Side-chain replacements in a nanobody against the RelE toxin

The target was the addiction module toxin RelE from Actinomycetaceae.

Target sequence: MWIFQFHETGCKAVFKKFAPQQALLEDAITHALNAQLETDFVKTKLASRRTFEGLKVYECRVNTGKLPALRVAFTVRDRTVTVVYLSNHIQKSDFTHEIEAFLK

Starting nanobody (VHH), numbered sequentially along the chain: EVQLQASGGGLVQPGGSLRLSCAASGIVSRIQIMSWYRQAPGKQREVVATIMRDGSTKYQDSVEGRFTISRDMAKNTVYLQMNSLKPEDTAVYFCNALTQGDDVTFYWGQGTQVTVSS

All structures and outcomes below were computational predictions, and none was measured in an experiment.

1. The first replacement was F106E, which put an acid in place of an aromatic ring in the binder's CDR3. The starting design had no reliable placement on the target, so F106 had no contacts to assign. This design ranked lower. Its placement was also uncertain, which left no structural explanation, and F106 stayed.

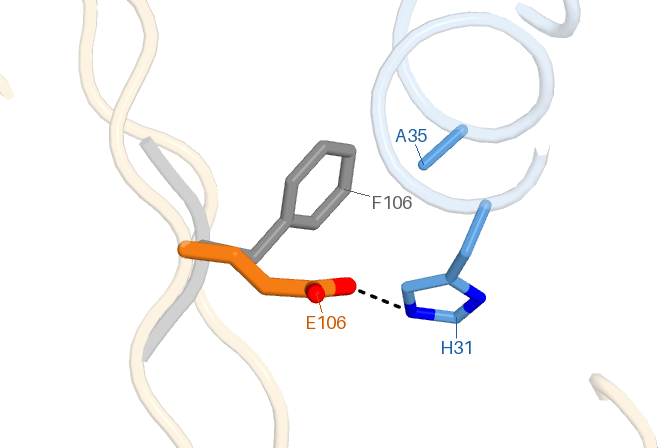
F106E near target H31 and A35, with the old binder laid onto the new pose, the old side chain in gray, the new one in orange and target residues in blue. In every panel, a dashed line is a polar contact in that particular model; the description keeps to bonds found in a majority of the models.

2. D103L exchanged an acid in CDR3 of the starting design, its partners likewise unknown, for a hydrophobic side chain. The replacement was predicted to be harmful. No dependable binding mode emerged to show why, and the aspartate was kept.

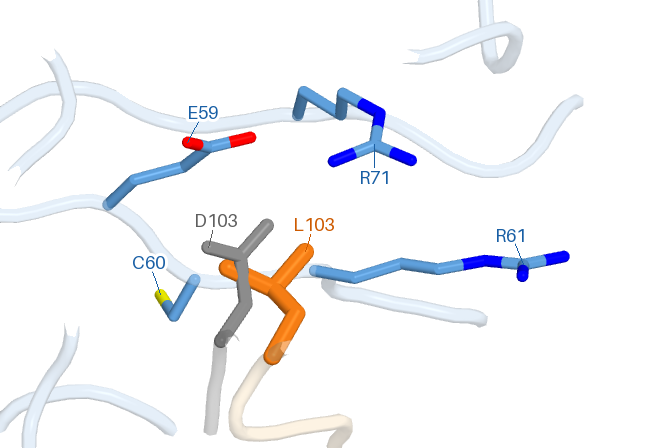
D103L with target E59, C60, R61 and R71, the old binder superimposed on the new pose.

3. In CDR2, T50L replaced a small polar residue, again without assignable contacts, with a larger nonpolar one. It ranked below the start. The complex remained too uncertain to interpret, and the starting sequence continued as the current lead.

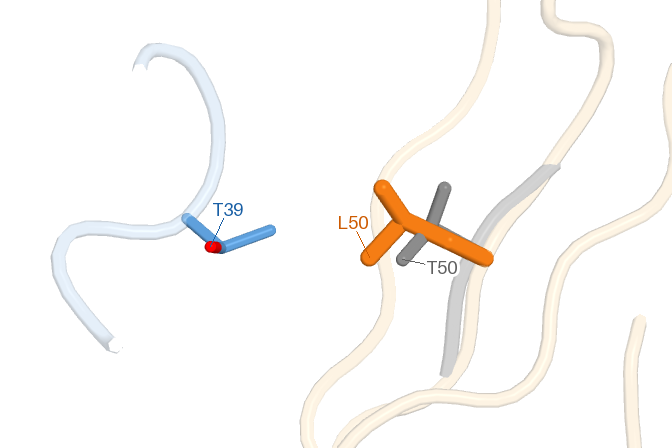
T50L beside target T39, with the old binder overlaid on the new pose.

4. Q32M in CDR1 was combined with D54R in CDR2, at positions that had no established contacts. The design ranked higher and became the current lead. The binder now had a defined placement, with M32 resting on target A35 and R54 hydrogen bonding to the backbone of target E38. Methionine plausibly suited the small nonpolar patch at A35, while reversing the charge at position 54 may have suited the target's acidic E38 and D40. Their separate contributions could not be told apart.

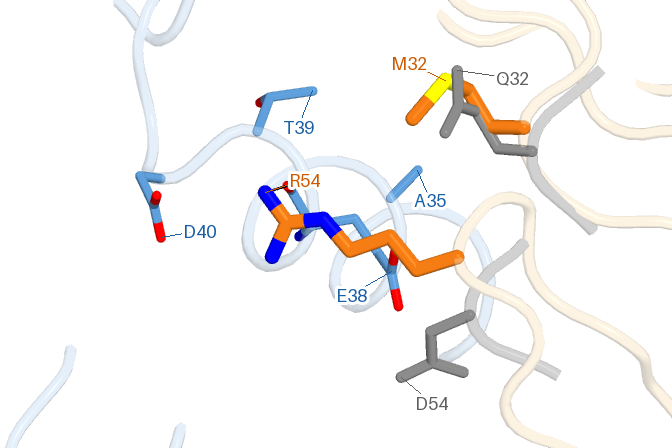
Q32M and D54R with target A35, E38, T39 and D40.

5. N96L replaced an asparagine at the base of CDR3 that made no consistent contact with the target. This design ranked much higher and was carried forward. L96 itself only grazed target H31, but the interface shifted around it. Binder M32 gained packing on target E38, I33 on target N34, and framework residue Y37 formed a hydrogen bond to target D27. Binder Q100 left target A35, and F106 left target H31 and V62. Such a light direct contact suggested an indirect benefit, perhaps a better seating of the binder against the target helix.

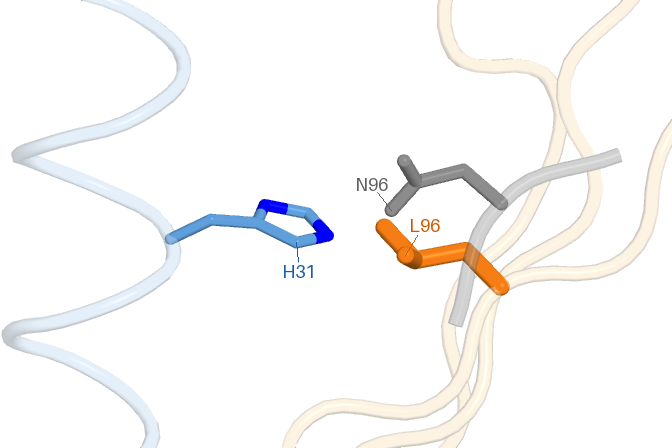
N96L next to target H31.

6. The next design paired R54A with F106I. In the current lead, R54 formed salt bridges with target E38 and D40 and hydrogen bonds to the backbone of target L37 and E38. F106 lay against target A28 and T64, its backbone paired with that of target N63. The combination was predicted to be very harmful and was dropped. A54 had no lasting contact, I106 kept only the backbone bond, and binder Y37 lost its bond to target D27. Losing either the charge pairing or the ring's packing could have accounted for the fall.

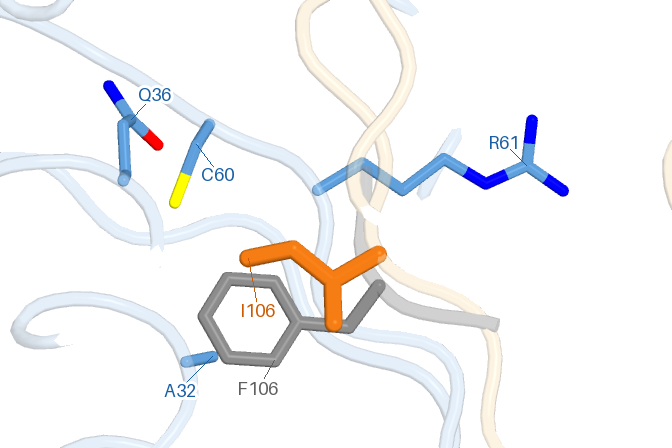
F106I with target A32, Q36, C60 and R61, the old binder laid onto the new pose.

7. R54S was tried with L96N, removing the arginine that engaged target L37, E38 and D40 and the leucine that brushed target H31. The design ranked far below the current lead and was set aside. S54 hydrogen bonded to target E38 but could not form salt bridges, and N96 had no stable partner. Binder M32 came away from target E38, and I33 from target N34 and A35. Undoing the helpful N96L probably contributed, so the serine's own cost was unclear.

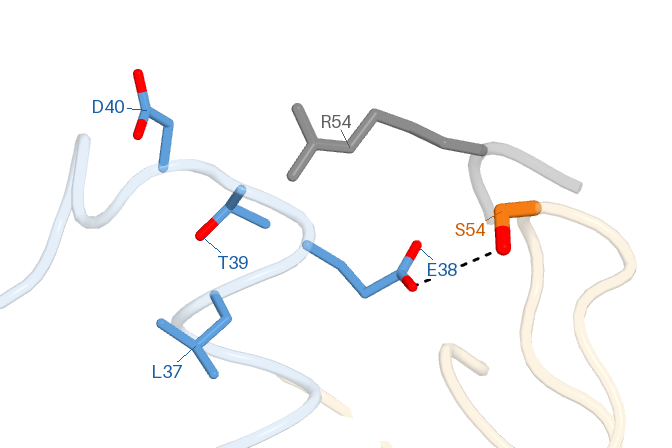
R54S among target L37, E38, T39 and D40.

8. S35L in CDR1 came with R53S in CDR2. S35 had hydrogen bonded to target H31, and R53 had used its backbone to bond to target E38. This pair ranked much lower and was not kept. The binder no longer settled into a reliable position. Leucine could not supply serine's hydrogen bond and may have crowded the target histidine, but either replacement could have been responsible.

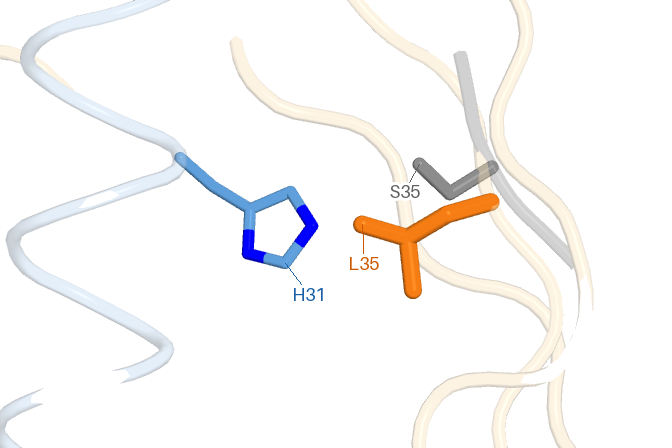
S35L beside target H31.

9. L98V shortened a CDR3 side chain that sat against target H31 and A35. It was predicted to be helpful and joined the current lead. V98 touched those residues only lightly, while binder Q100 gained a hydrogen bond to the backbone of target A35 and binder F106 regained target H31. Some contacts disappeared, namely binder R53's bond to target E38 and those of binder D103 and T105 with target N63. The smaller side chain may have let its neighbors approach the helix, though this mixed exchange did not clearly explain the gain.

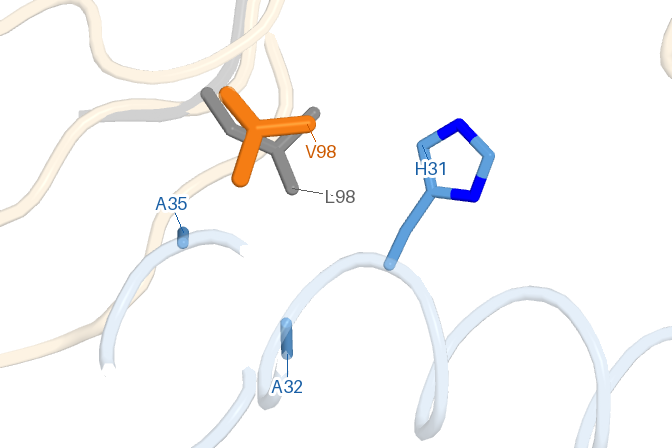
L98V with target H31, A32 and A35.

10. S35I and M52L changed the serine bonded to target H31 and a CDR2 methionine that lay against target N34 and E38. The design ranked lower, and neither replacement was retained. I35 made nonpolar contact with target H31 in place of the hydrogen bond, and L52 reached only target E38. Despite some new packing nearby, binder Y37 and Q100 lost their bonds to target D27 and A35, respectively. The added packing apparently did not compensate for the lost polar contacts.

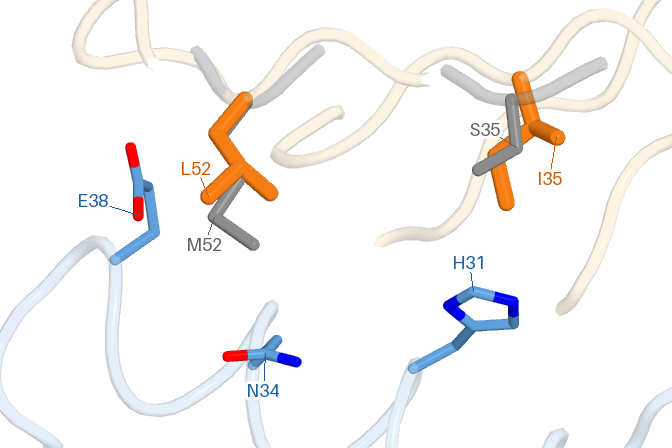
M52L and S35I with target H31, N34 and E38.

11. Q100R and D102S both altered CDR3. Q100 had hydrogen bonded to target Q36, T39 and the backbone of A35, whereas D102 had no regular partner. Together they ranked higher, giving a new current lead. R100 bonded to and packed against target Q36 and T39, and extended its hydrogen bonding to target T44 and the backbone of V42. S102 just reached target K45. Arginine's length and hydrogen bond donors probably helped it span the helix and the following loop, and removing an acid may also have mattered.

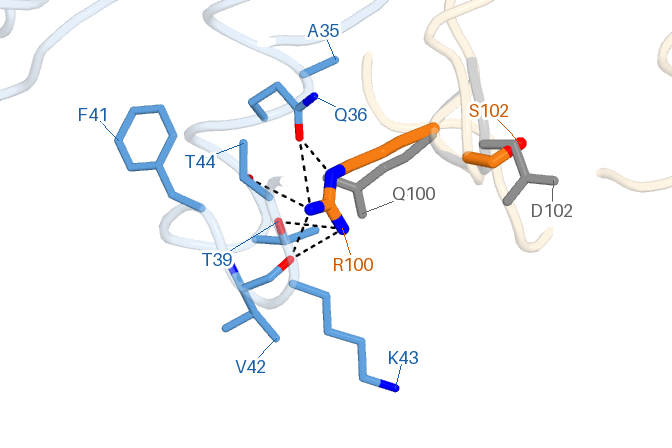
Q100R and D102S with target A35, Q36, T39, F41, V42, K43 and T44.

12. F106Y added a hydroxyl to the ring nestled among target A28, H31, V62 and T64, on a residue whose backbone paired with target N63. This replacement was predicted to be very harmful, so phenylalanine stayed. No trustworthy binding mode remained. A likely reading was that the site had no room for the hydroxyl, or buried it without a hydrogen bond partner.

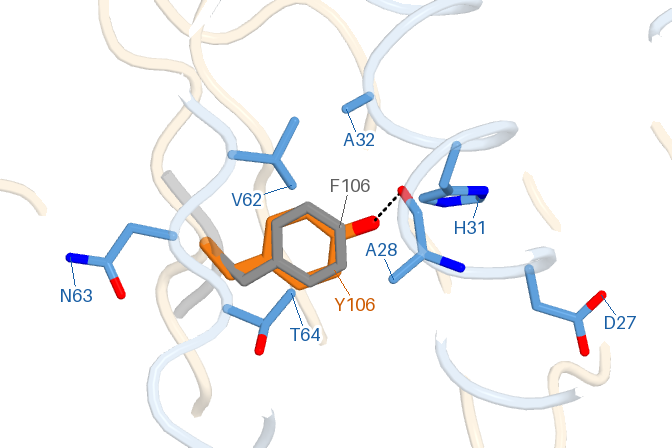
F106Y amid target D27, A28, H31, A32, V62, N63 and T64.

13. R100W and S102Y introduced aromatic rings where arginine had bonded to target Q36, T39, V42 and T44 and serine had skimmed target K45. The design ranked far lower and was discarded. W100 lay against target T39, V42 and K43 without those hydrogen bonds. Y102 contacted target K45 and made a backbone bond with target R61, while binder R53 lost target E38 and binder D103 lost its bond to target N63. This polar patch seemed to favor hydrogen bonding over bulk, although neither ring was tested alone.

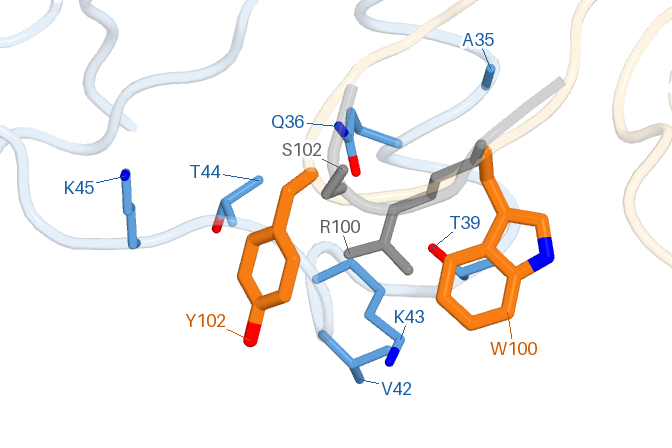
R100W and S102Y with target A35, Q36, T39 and V42 through K45.

14. M32K was combined with V104F. M32 had covered target A35, E38 and T39. V104, in CDR3, had fitted against target A32 and Q36 while its backbone paired with target R61 and N63. The ranking fell sharply, leaving the current lead unchanged. The binder could no longer be placed with confidence. Phenylalanine may have been too large to allow the backbone pairing, or lysine's charge may have been poorly tolerated over target A35.

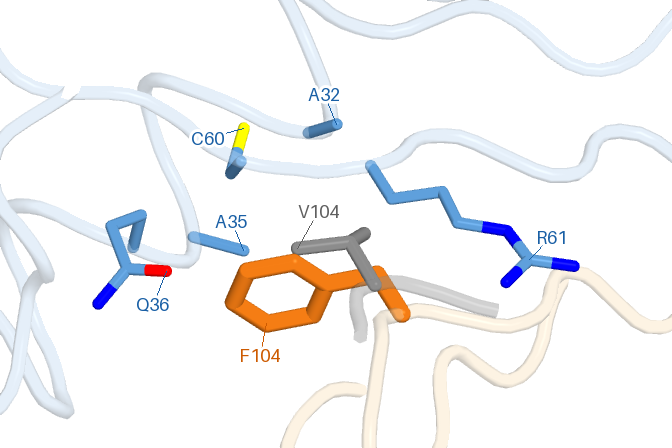
V104F with target A32, A35, Q36, C60 and R61.

15. R53S was then tried alone. In the current lead, R53 leaned on target E38 and bonded to it through the binder backbone. The design ranked much lower, and arginine was retained. S53 kept the backbone bond and even added a side-chain hydrogen bond to target E38, but its packing was gone, as was that of binder M32 on target T39. Arginine's long side chain, or its positive charge near an acidic patch, was probably worth more than the new bond. This replacement could therefore have contributed to the fall in design 8.

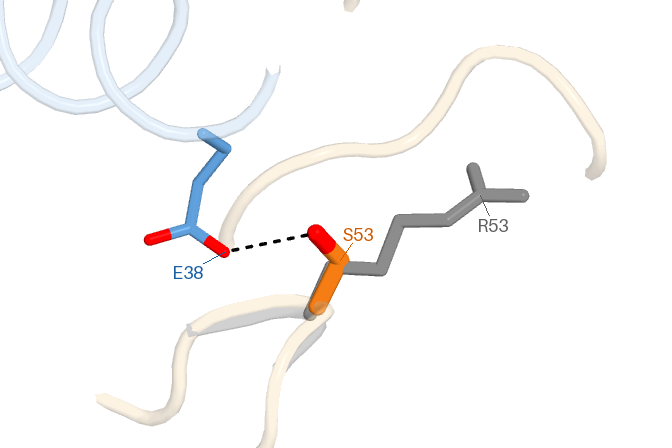
R53S beside target E38.

16. L96E put an acid in place of the leucine that lightly touched target H31. It was predicted to be harmful and was not adopted. E96 formed a hydrogen bond to that histidine, but binder S35 lost its own bond to it, and binder Y37 lost its bond and packing with target D27. New contacts farther along CDR3 did not offset this. Since both asparagine and glutamate ranked below leucine, a nonpolar residue here seemed to support the neighboring contacts best.

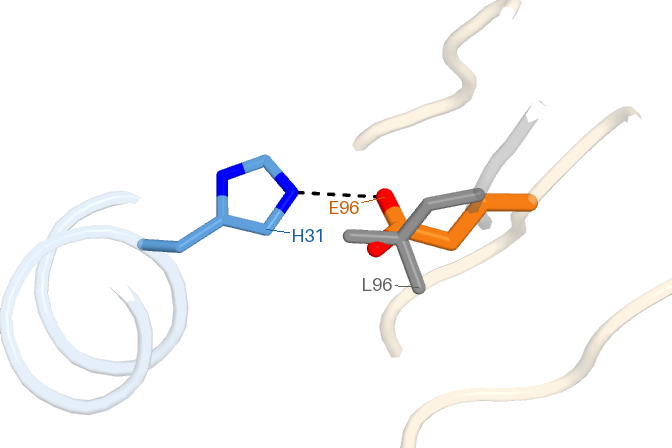
L96E next to target H31.

17. M32H and I33S made adjacent CDR1 residues more polar. M32 had rested on target A35, E38 and T39, and I33 on target H31, N34 and A35. The design ranked far below the current lead and was dropped. Its position on the target became uncertain, plausibly because the nonpolar cover over the helix was lost, though the effect could not be assigned to either replacement.

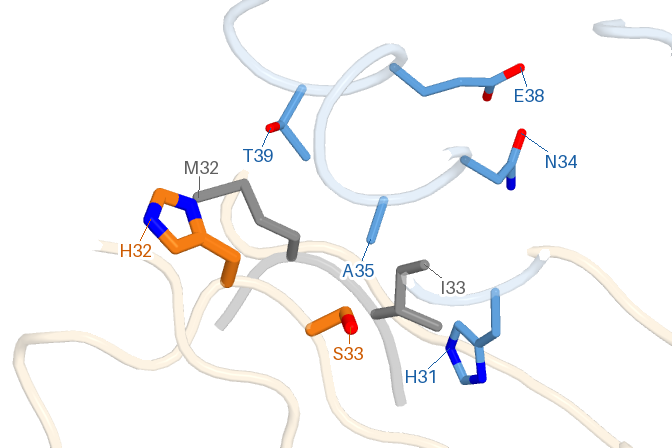
M32H and I33S with target H31, N34, A35, E38 and T39.

The best design overall was design 11, which carried Q32M, D54R, N96L, L98V, Q100R and D102S. It ranked far higher than the start and had a confidently predicted interface.

Final sequence: EVQLQASGGGLVQPGGSLRLSCAASGIVSRIMIMSWYRQAPGKQREVVATIMRRGSTKYQDSVEGRFTISRDMAKNTVYLQMNSLKPEDTAVYFCLAVTRGSDVTFYWGQGTQVTVSS

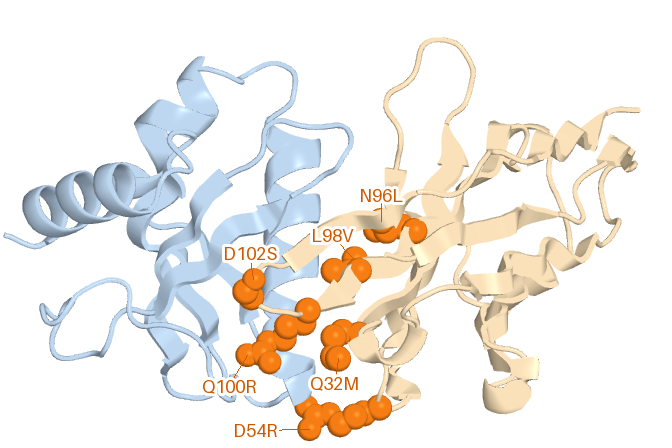
The whole final complex, with the target in pale blue, the binder in pale orange and side chains that differ from the start as orange spheres.

The predictions favored a binder that covered the target helix from D27 to T39 with nonpolar side chains and well-placed hydrogen bonds. Binder M32 and I33 supplied packing around target A35, while binder S35 and Y37 bonded to target H31 and D27. Leucine was preferred at binder position 96 and the smaller valine at 98, although both made little direct contact. At the helix's end, the favored design used arginines: R53 and R54 at the acidic patch formed by target E38 and D40, and R100 reaching target Q36, T39, V42 and T44.

The predictions also favored CDR3 running alongside the target strand from R61 to N63, with a compact V104 and an unsubstituted F106 ring providing packing while their backbones paired with the strand. Binder D103 added a salt bridge to target R61. The changes to avoid were polar groups at binder positions 96 and 106 and serine at 53. On the weaker evidence of paired replacements, the predictions also disfavored shortening R54, making 32 and 33 polar, and adding bulky hydrophobic or aromatic side chains at 35, 100, 102 or 104. An extra hydrogen bond was no predicted advantage in designs 15 and 16, where it came at the expense of existing contacts.